Mutational analysis of a minibinder against an Enterococcus DUF1617 family protein

The starting design was a 71-residue minibinder that rested against helices and a loop of its target, a DUF1617 family protein from Enterococcus. All structures and binding outcomes described here were computed, not measured.

Target sequence: MQIKIKNKEIMCAISFLRNIVAKGKTSLARSQAIVLLERKEKEFTDDRKLIIEEYAEKDSEGKTITNDDGTYKLTPEGNQNAGKAITELLEEDAVIQYGEYTSKFNDLEKFLNEYDGDVSGDDAQGFFALVTAFENKEDK

Starting design: GLNFKKFSLPNVSKAFQKFLKEKLGMKGPPFIFLDEEAEKKHAIAFVEYLKEKKEKGEMEEAEELLKIVLN

Computed backbone of the complex, before any changes:
């Protein structure tokens, strides 16, 4: 069993899950979902850093160069290309394979489908992303 | 205190990028890529900027952004 969530929505989903109040088994399911989402957030952050470092100018020792203001030094073309690649990465799906946690994720899905609390801003985006991800879940 | 993880939230990140460009004059067209140490330093400066704007009533979203990043 797996769900897909766009990289740009992972932190919104984590934020929503952290801000809701859940009891017992639902709280365990929430905590497990946060653990898996945090792993995907780290993978995204690492990939983003690799993209920046690929386009950043290097010194004679092969280390990335930073400007005085702390920005990575990129040519205008490198900046454009890094930005386009990161924009595409943000739109890619993070796949959460939760096979051994299927019972917990079923509990969480039910809770989310029944959730009627107020949500707004980034948390509302996170809530919508999770509901949509579960609606489109795949057997694997 | 200041929660740096909140800067990954889309609305916070967008406002922070605007601050970097418009108030700190950072030039990285069209994108600004900071190292981790500089990002933390400028995040602190952004919080100070938001406090000033809230006090002067010059930015409607300042109070909400402060609640998010300081919680």
């Amino acid at each position: 069993m797996q769900i897909k969530i766009k990289n740009k929505e992972i932190m919104c989903a984590i934020s929503f899950l952290r801000n809701i109040v859940a009891k017992g088994k639902t709280s365990l399911a929430r905590s497990q979902a946060i653990v898996l989402l945090e792993r995907k957030e780290k993978e995204f952050t690492d990939d983003r850093k690799l993209i920046i470092e690929e386009y950043a100018e290097k010194d004679s020792e092969g280390k990335t160069i930073t400007n005085d203001d702390g920005t990575y030094k990129l040519t205008p073309e490198g900046n454009q290309n890094a930005g386009k690649a990161i924009t595409e990465l943000l739109e890619e799906d993070a796949v959460i394979q939760y096979g051994e946690y299927t019972s917990k994720f079923n509990d969480l899905e039910k809770f989310l489908n029944e959730y009627d609390g107020d949500v707004s801003g980034d948390d509302a985006q996170g809530f919508f992303a999770l509901v949509t991800a579960f609606e489109n879940k795949e057997d694997k | 205190g200041l929660n740096f993880k909140k800067f990954s939230l889309p609305n916070v990140s967008k406002a922070f990028q605007k601050f970097l460009k418009e108030k700190l004059g950072m030039k990285g067209p069209p994108f600004i890529f900071l190292d981790e140490e500089a990002e933390k330093k400028h995040a602190i400066a952004f919080v100070e900027y938001l406090k000033e704007k809230k006090e002067k009533g010059e930015m409607e979203e300042a109070e909400e952004l402060l609640k998010i990043v300081l919680n």

The binder made contact in two regions. Its S8, L9, P10 and N11, where the first helix led into the second, covered target M11, C12 and D122. Further along, a binder loop set F31 against target N79 and G83, and F33 among I52, Y72, L74, A82 and I86. The backbones of binder F33 and D35 hydrogen-bonded to those of target Y72 and G70.

In the first trial, the F33Q/L34M variant behaved as a poorer predicted binder than the starting design. Q33 kept the backbone bond to target Y72 but lost L74, A82 and I86, while M34 lost target G70. Polar glutamine probably suited this hydrophobic patch poorly, although the mutations were not separated.

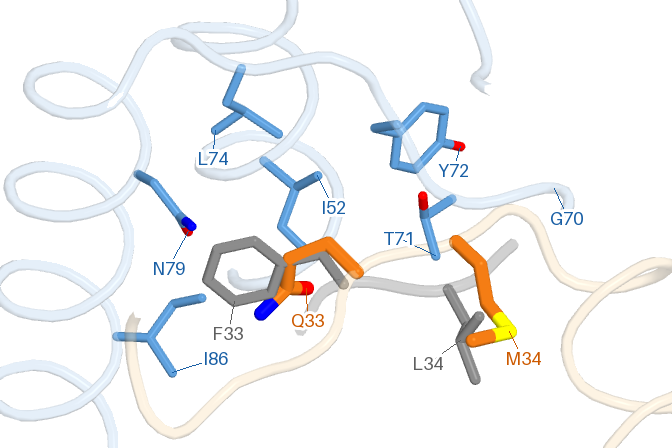
F33Q and L34M near target I52, T71, Y72 and I86, with old side chains gray, new ones orange and target residues blue. These views use one predicted model apiece and draw its polar contacts as dashes; the text counts only contacts that most of the models share.

P10N was examined next, and predicted binding was greatly diminished. Proline had rested on target C12 and D122, whereas the variant could not be placed reliably. The rigid ring may have both supplied nonpolar contact and shaped the start of the second helix.

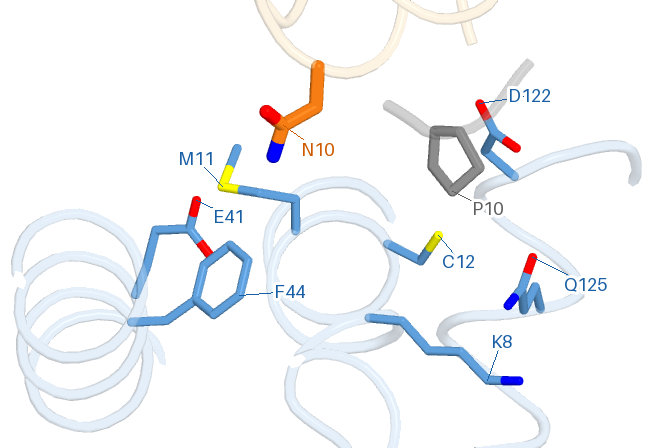
P10N laid onto the earlier pose, near target M11, C12 and D122.

G28L with H42R amounted to a large downgrade in modelled binding. Binder G28 had only grazed target N79, while H42 had hydrogen-bonded to the backbone of target D69. No dependable complex emerged, and either mutation could have been responsible.

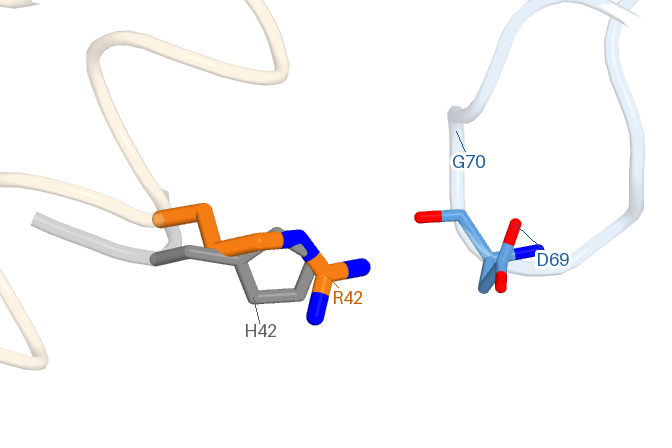
H42R laid onto the earlier pose, beside target D69 and G70.

For V12R with H42R, the computed result was a large loss relative to the starting design. Binder V12 had made only marginal contact with target D122. The variant's placement was uncertain, and the cost of H42R itself remained unknown.

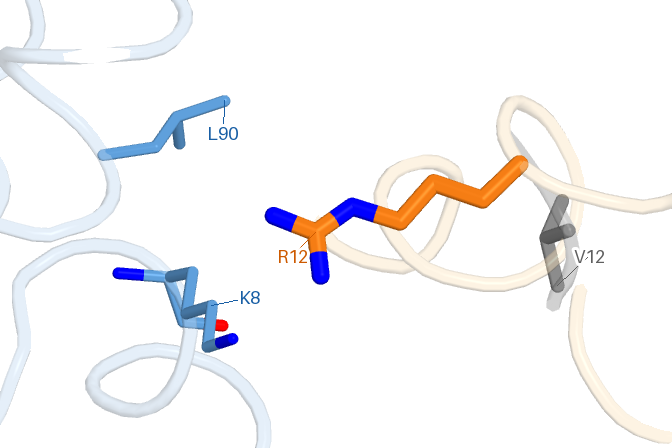
V12R laid onto the earlier pose, near target K8 and L90.

The predicted consequence of F31M for complex formation was a loss. Phenylalanine had lain against target N79 and G83, with a backbone hydrogen bond to N79. Flexible methionine may have held this loop less well, but no trustworthy pose was available to show it.

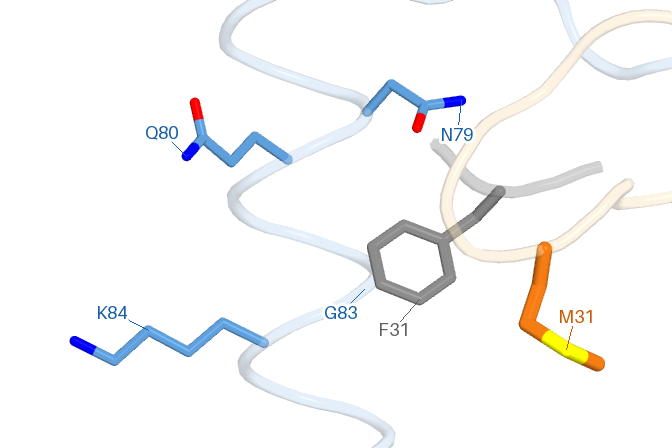
F31M near target N79, Q80 and G83.

Variant F31P/F33L behaved as a severely compromised binder in the prediction, with no well-defined placement. Proline restricts the backbone and lacks an amide hydrogen, while leucine offered less surface to target I52, L74 and I86. Either might have unsettled the binder loop.

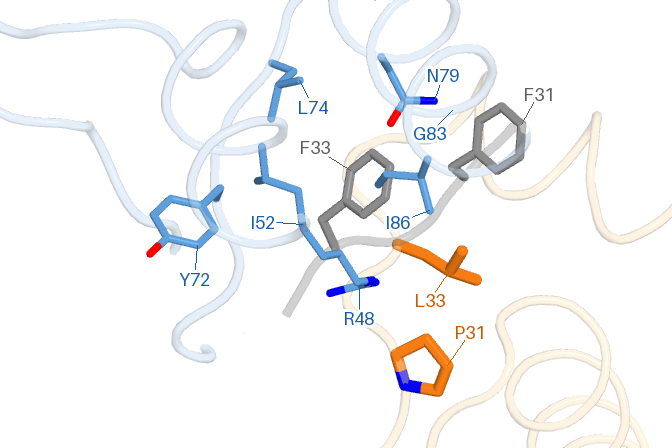
F31P and F33L near target I52, Y72, N79 and I86.

When S8F and P30N were examined together, predicted binding was enhanced. F8 retained serine's contact with target M11 and also reached T45, plausibly because its ring covered more of the helical surface. N30 only brushed target Q80, where proline had rested, but binder F31 gained Q80, F33 gained N79 and L24 gained D69. Neither mutation could be credited alone, and both were carried forward in the current lead.

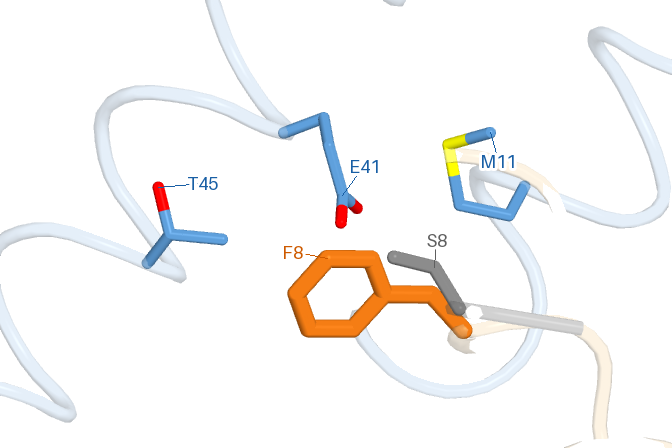
S8F near target M11, E41 and T45.

P10M was a downgrade in computed binding from the current lead. Methionine gave up proline's contacts with target C12 and D122 and scarcely reached K8. The binder shifted, and its N11 lost the backbone bond to D122, again suggesting that proline organized this segment.

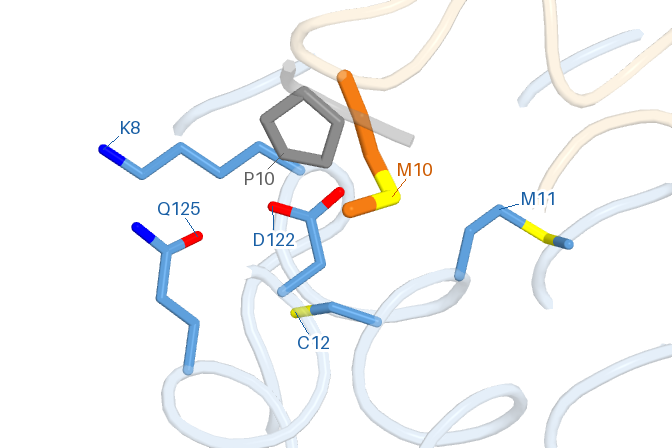
P10M near target K8, C12 and D122.

For L24V with I32V, the predicted result was a large loss. Binder L24 had touched target D69, and I32 had skimmed T71. The variant had no reliable pose, and these modest contacts did not explain so large an effect.

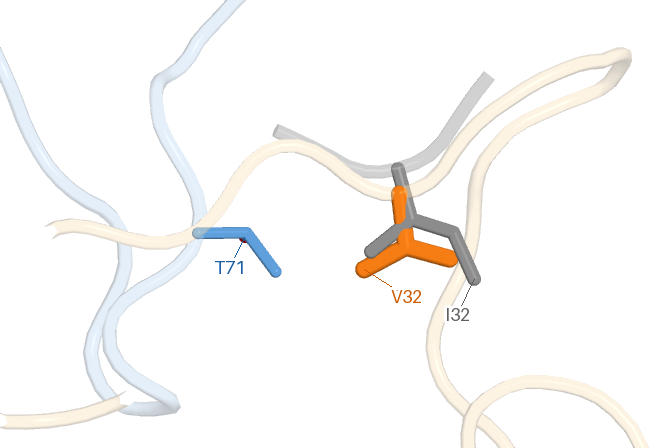
I32V beside target T71.

The modelled consequence of P29M was weaker binding. The proline backbone had hydrogen-bonded to target Q80, whereas methionine found no lasting partner. Binder I32 gained a backbone bond to target R48, but F31 lost its bond to N79 and F8 left T45.

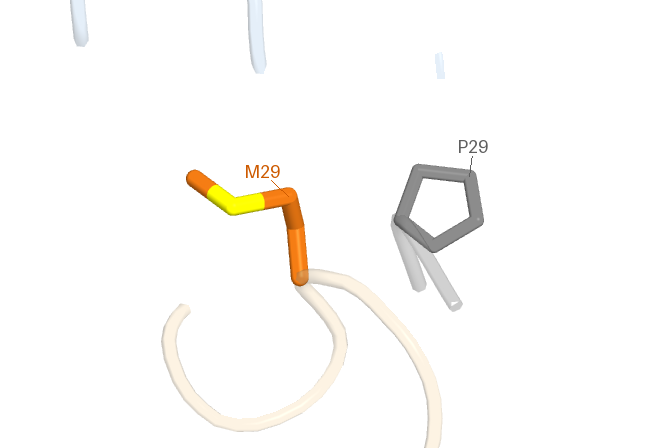
P29M, with the old binder laid onto the new pose.

Variant L9A/A38L behaved as a far poorer predicted binder and could not be positioned with confidence. Binder L9 had spanned target M11, C12 and D122, while A38 had sat against G70. Removing bulk at the first site or crowding the second could each have contributed.

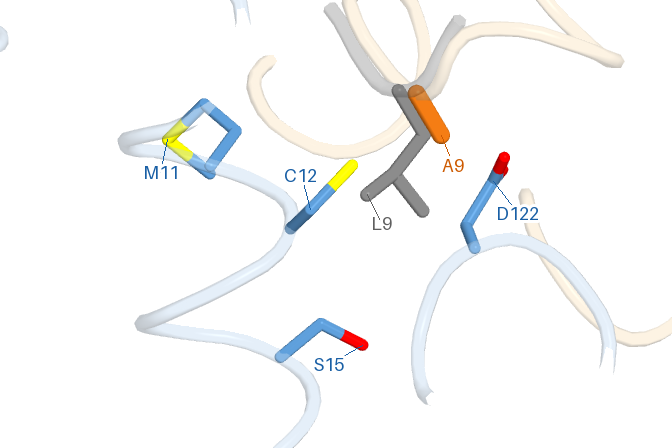
L9A laid onto the earlier pose, near target M11, C12 and D122.

The next trial examined F31N, which enhanced predicted binding. Asparagine gave up the ring's packing against target N79, Q80 and G83, but kept the backbone bond and added hydrogen bonds to the side chain and backbone of N79. A short amide apparently matched this polar partner in a way that phenylalanine and methionine could not. F31N joined the current lead.

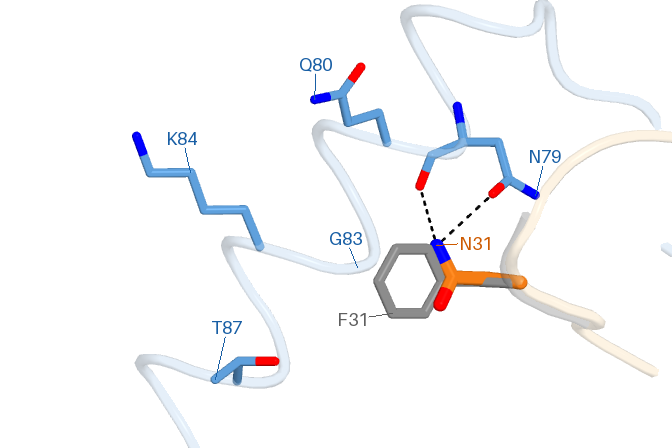
F31N near target N79, Q80 and G83.

L34W represented a steep downgrade in expected binding. Leucine had leaned on target T71, and the variant yielded no credible complex. Tryptophan may have been too bulky beside the closely paired backbones.

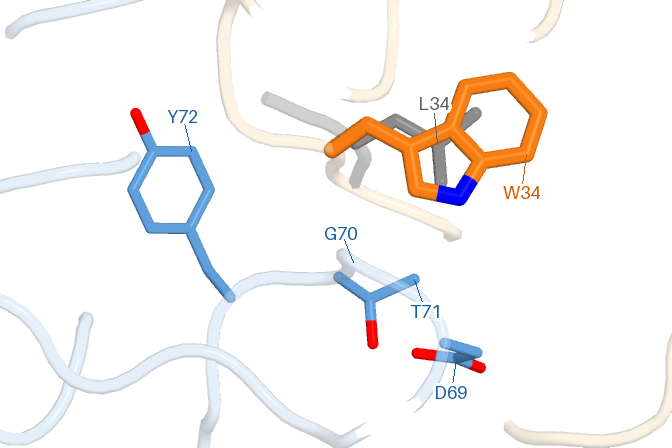
L34W near target G70, T71 and Y72.

For L34A, the computed result was a large loss relative to the current lead. Alanine exchanged target T71 for contact with Y72 and a backbone bond to G70, but the binder moved and its N31 lost every hydrogen bond to target N79. Since tryptophan had also fared badly, leucine's intermediate size seemed to keep the loop aligned.

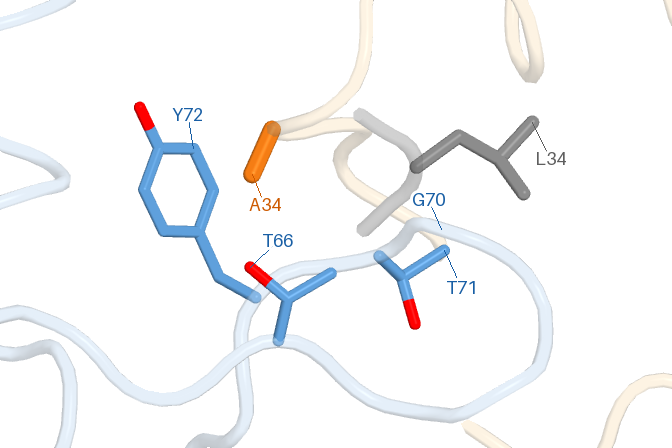
L34A near target G70, T71 and Y72, with the old binder laid onto the new pose.

The predicted consequence of P29R for complex formation was a gain. In the current lead, proline had hardly reached target N79. Arginine formed a salt bridge with target D69 and lay against T71, hydrogen-bonding to it, while binder N30 gained a backbone bond to N79. Its charged tip probably suited this acidic, polar loop better than the nonpolar methionine tried earlier. P29R was carried forward.

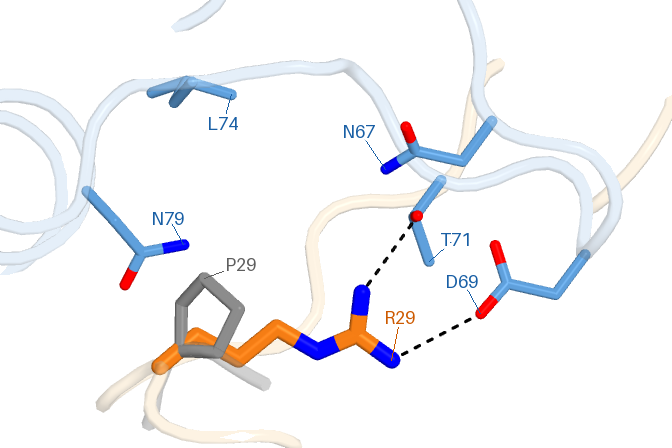
P29R near target D69, T71 and N79.

Variant R29S behaved as a weaker binder in the prediction. Serine hydrogen-bonded to target N79 but surrendered the interactions with D69 and T71, presumably because it was too short to reach them.

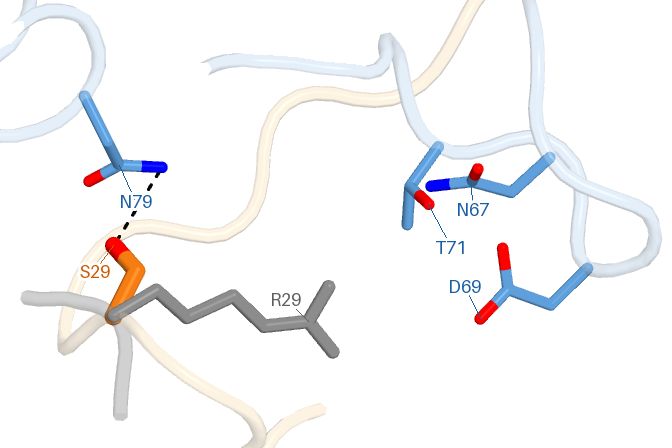
R29S near target D69, T71 and N79.

V12R was then examined alone, and modelled binding was sharply diminished. Valine had grazed target D122, and arginine merely grazed M11, but binder F8 lost target T45 and L9 lost C12. A large charged residue here may have disturbed its neighbors. This mutation could have sufficed for the earlier loss alongside H42R.

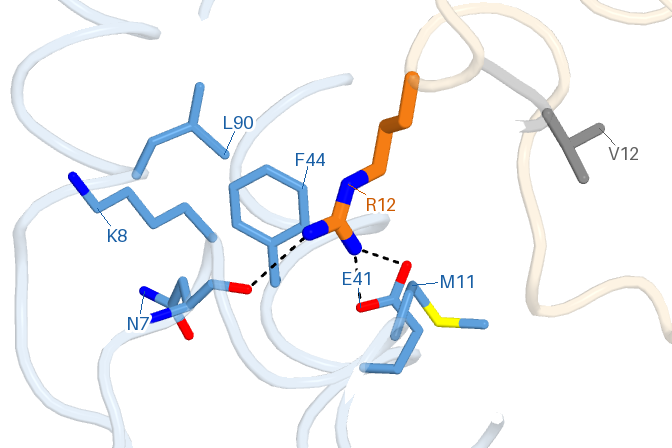
V12R near target K8, M11 and F44, with the old binder laid onto the new pose.

K5S was essentially neutral for predicted binding. Both lysine and serine had only glancing contact with target M11, consistent with a peripheral position. The current lead kept K5.

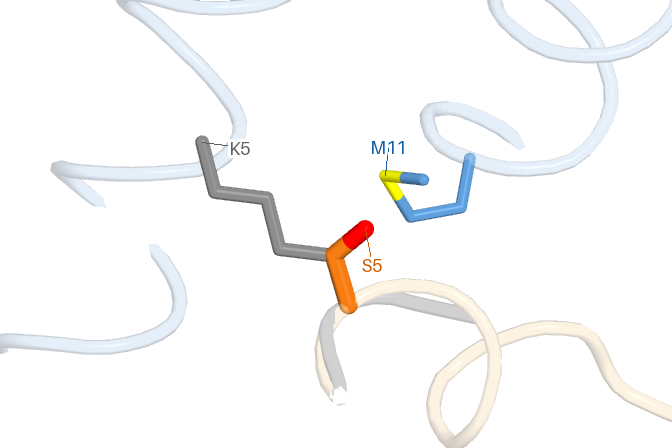
K5S beside target M11.

For R29E, the computed result was approximate parity with the current lead. Glutamate left target D69 and T71 for P76, and the binder shifted. Its K5 and K6 gained target M11, and K6 hydrogen-bonded to S15, while F8 and L9 lost contacts. The rearrangement may have offset the missing salt bridge, so a positive charge was not the only workable choice. R29 was retained.

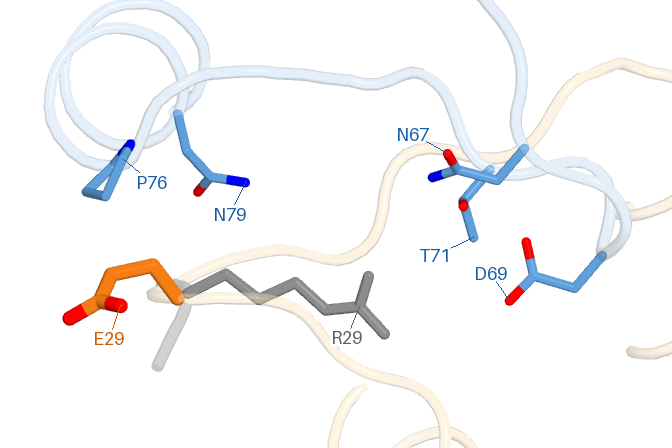
R29E near target D69, T71 and P76.

The best design overall carried S8F, P29R, P30N and F31N. It was predicted to bind far better than the starting design, with a confidently modelled interface.

Final design: GLNFKKFFLPNVSKAFQKFLKEKLGMKGRNNIFLDEEAEKKHAIAFVEYLKEKKEKGEMEEAEELLKIVLN

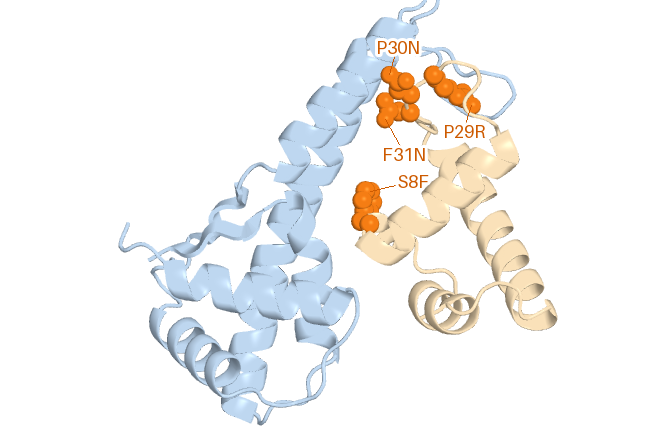
The final complex, with the target pale blue, the binder pale orange and side chains that differ from the start as orange spheres.

In the first region, the predictions favored nonpolar binder residues: F8 against target M11, F44 and T45, although it was introduced only with N30, and L9 and P10 over target C12 and D122. Binder N11 added hydrogen bonds to D122. In the second region, they favored aromatic F33 in the patch around target I52, L74 and I86, medium-sized L34 on T71, and backbone pairing with G70 and Y72. Polar partners suited the adjoining surface, namely binder N31 for target N79 and binder R29 for D69 and T71, though E29 did about as well in a shifted pose. The predictions argued against replacing binder P10, placing arginine at position 12, using methionine at 29 or 31 or serine at 29, and making residue 34 much larger or smaller.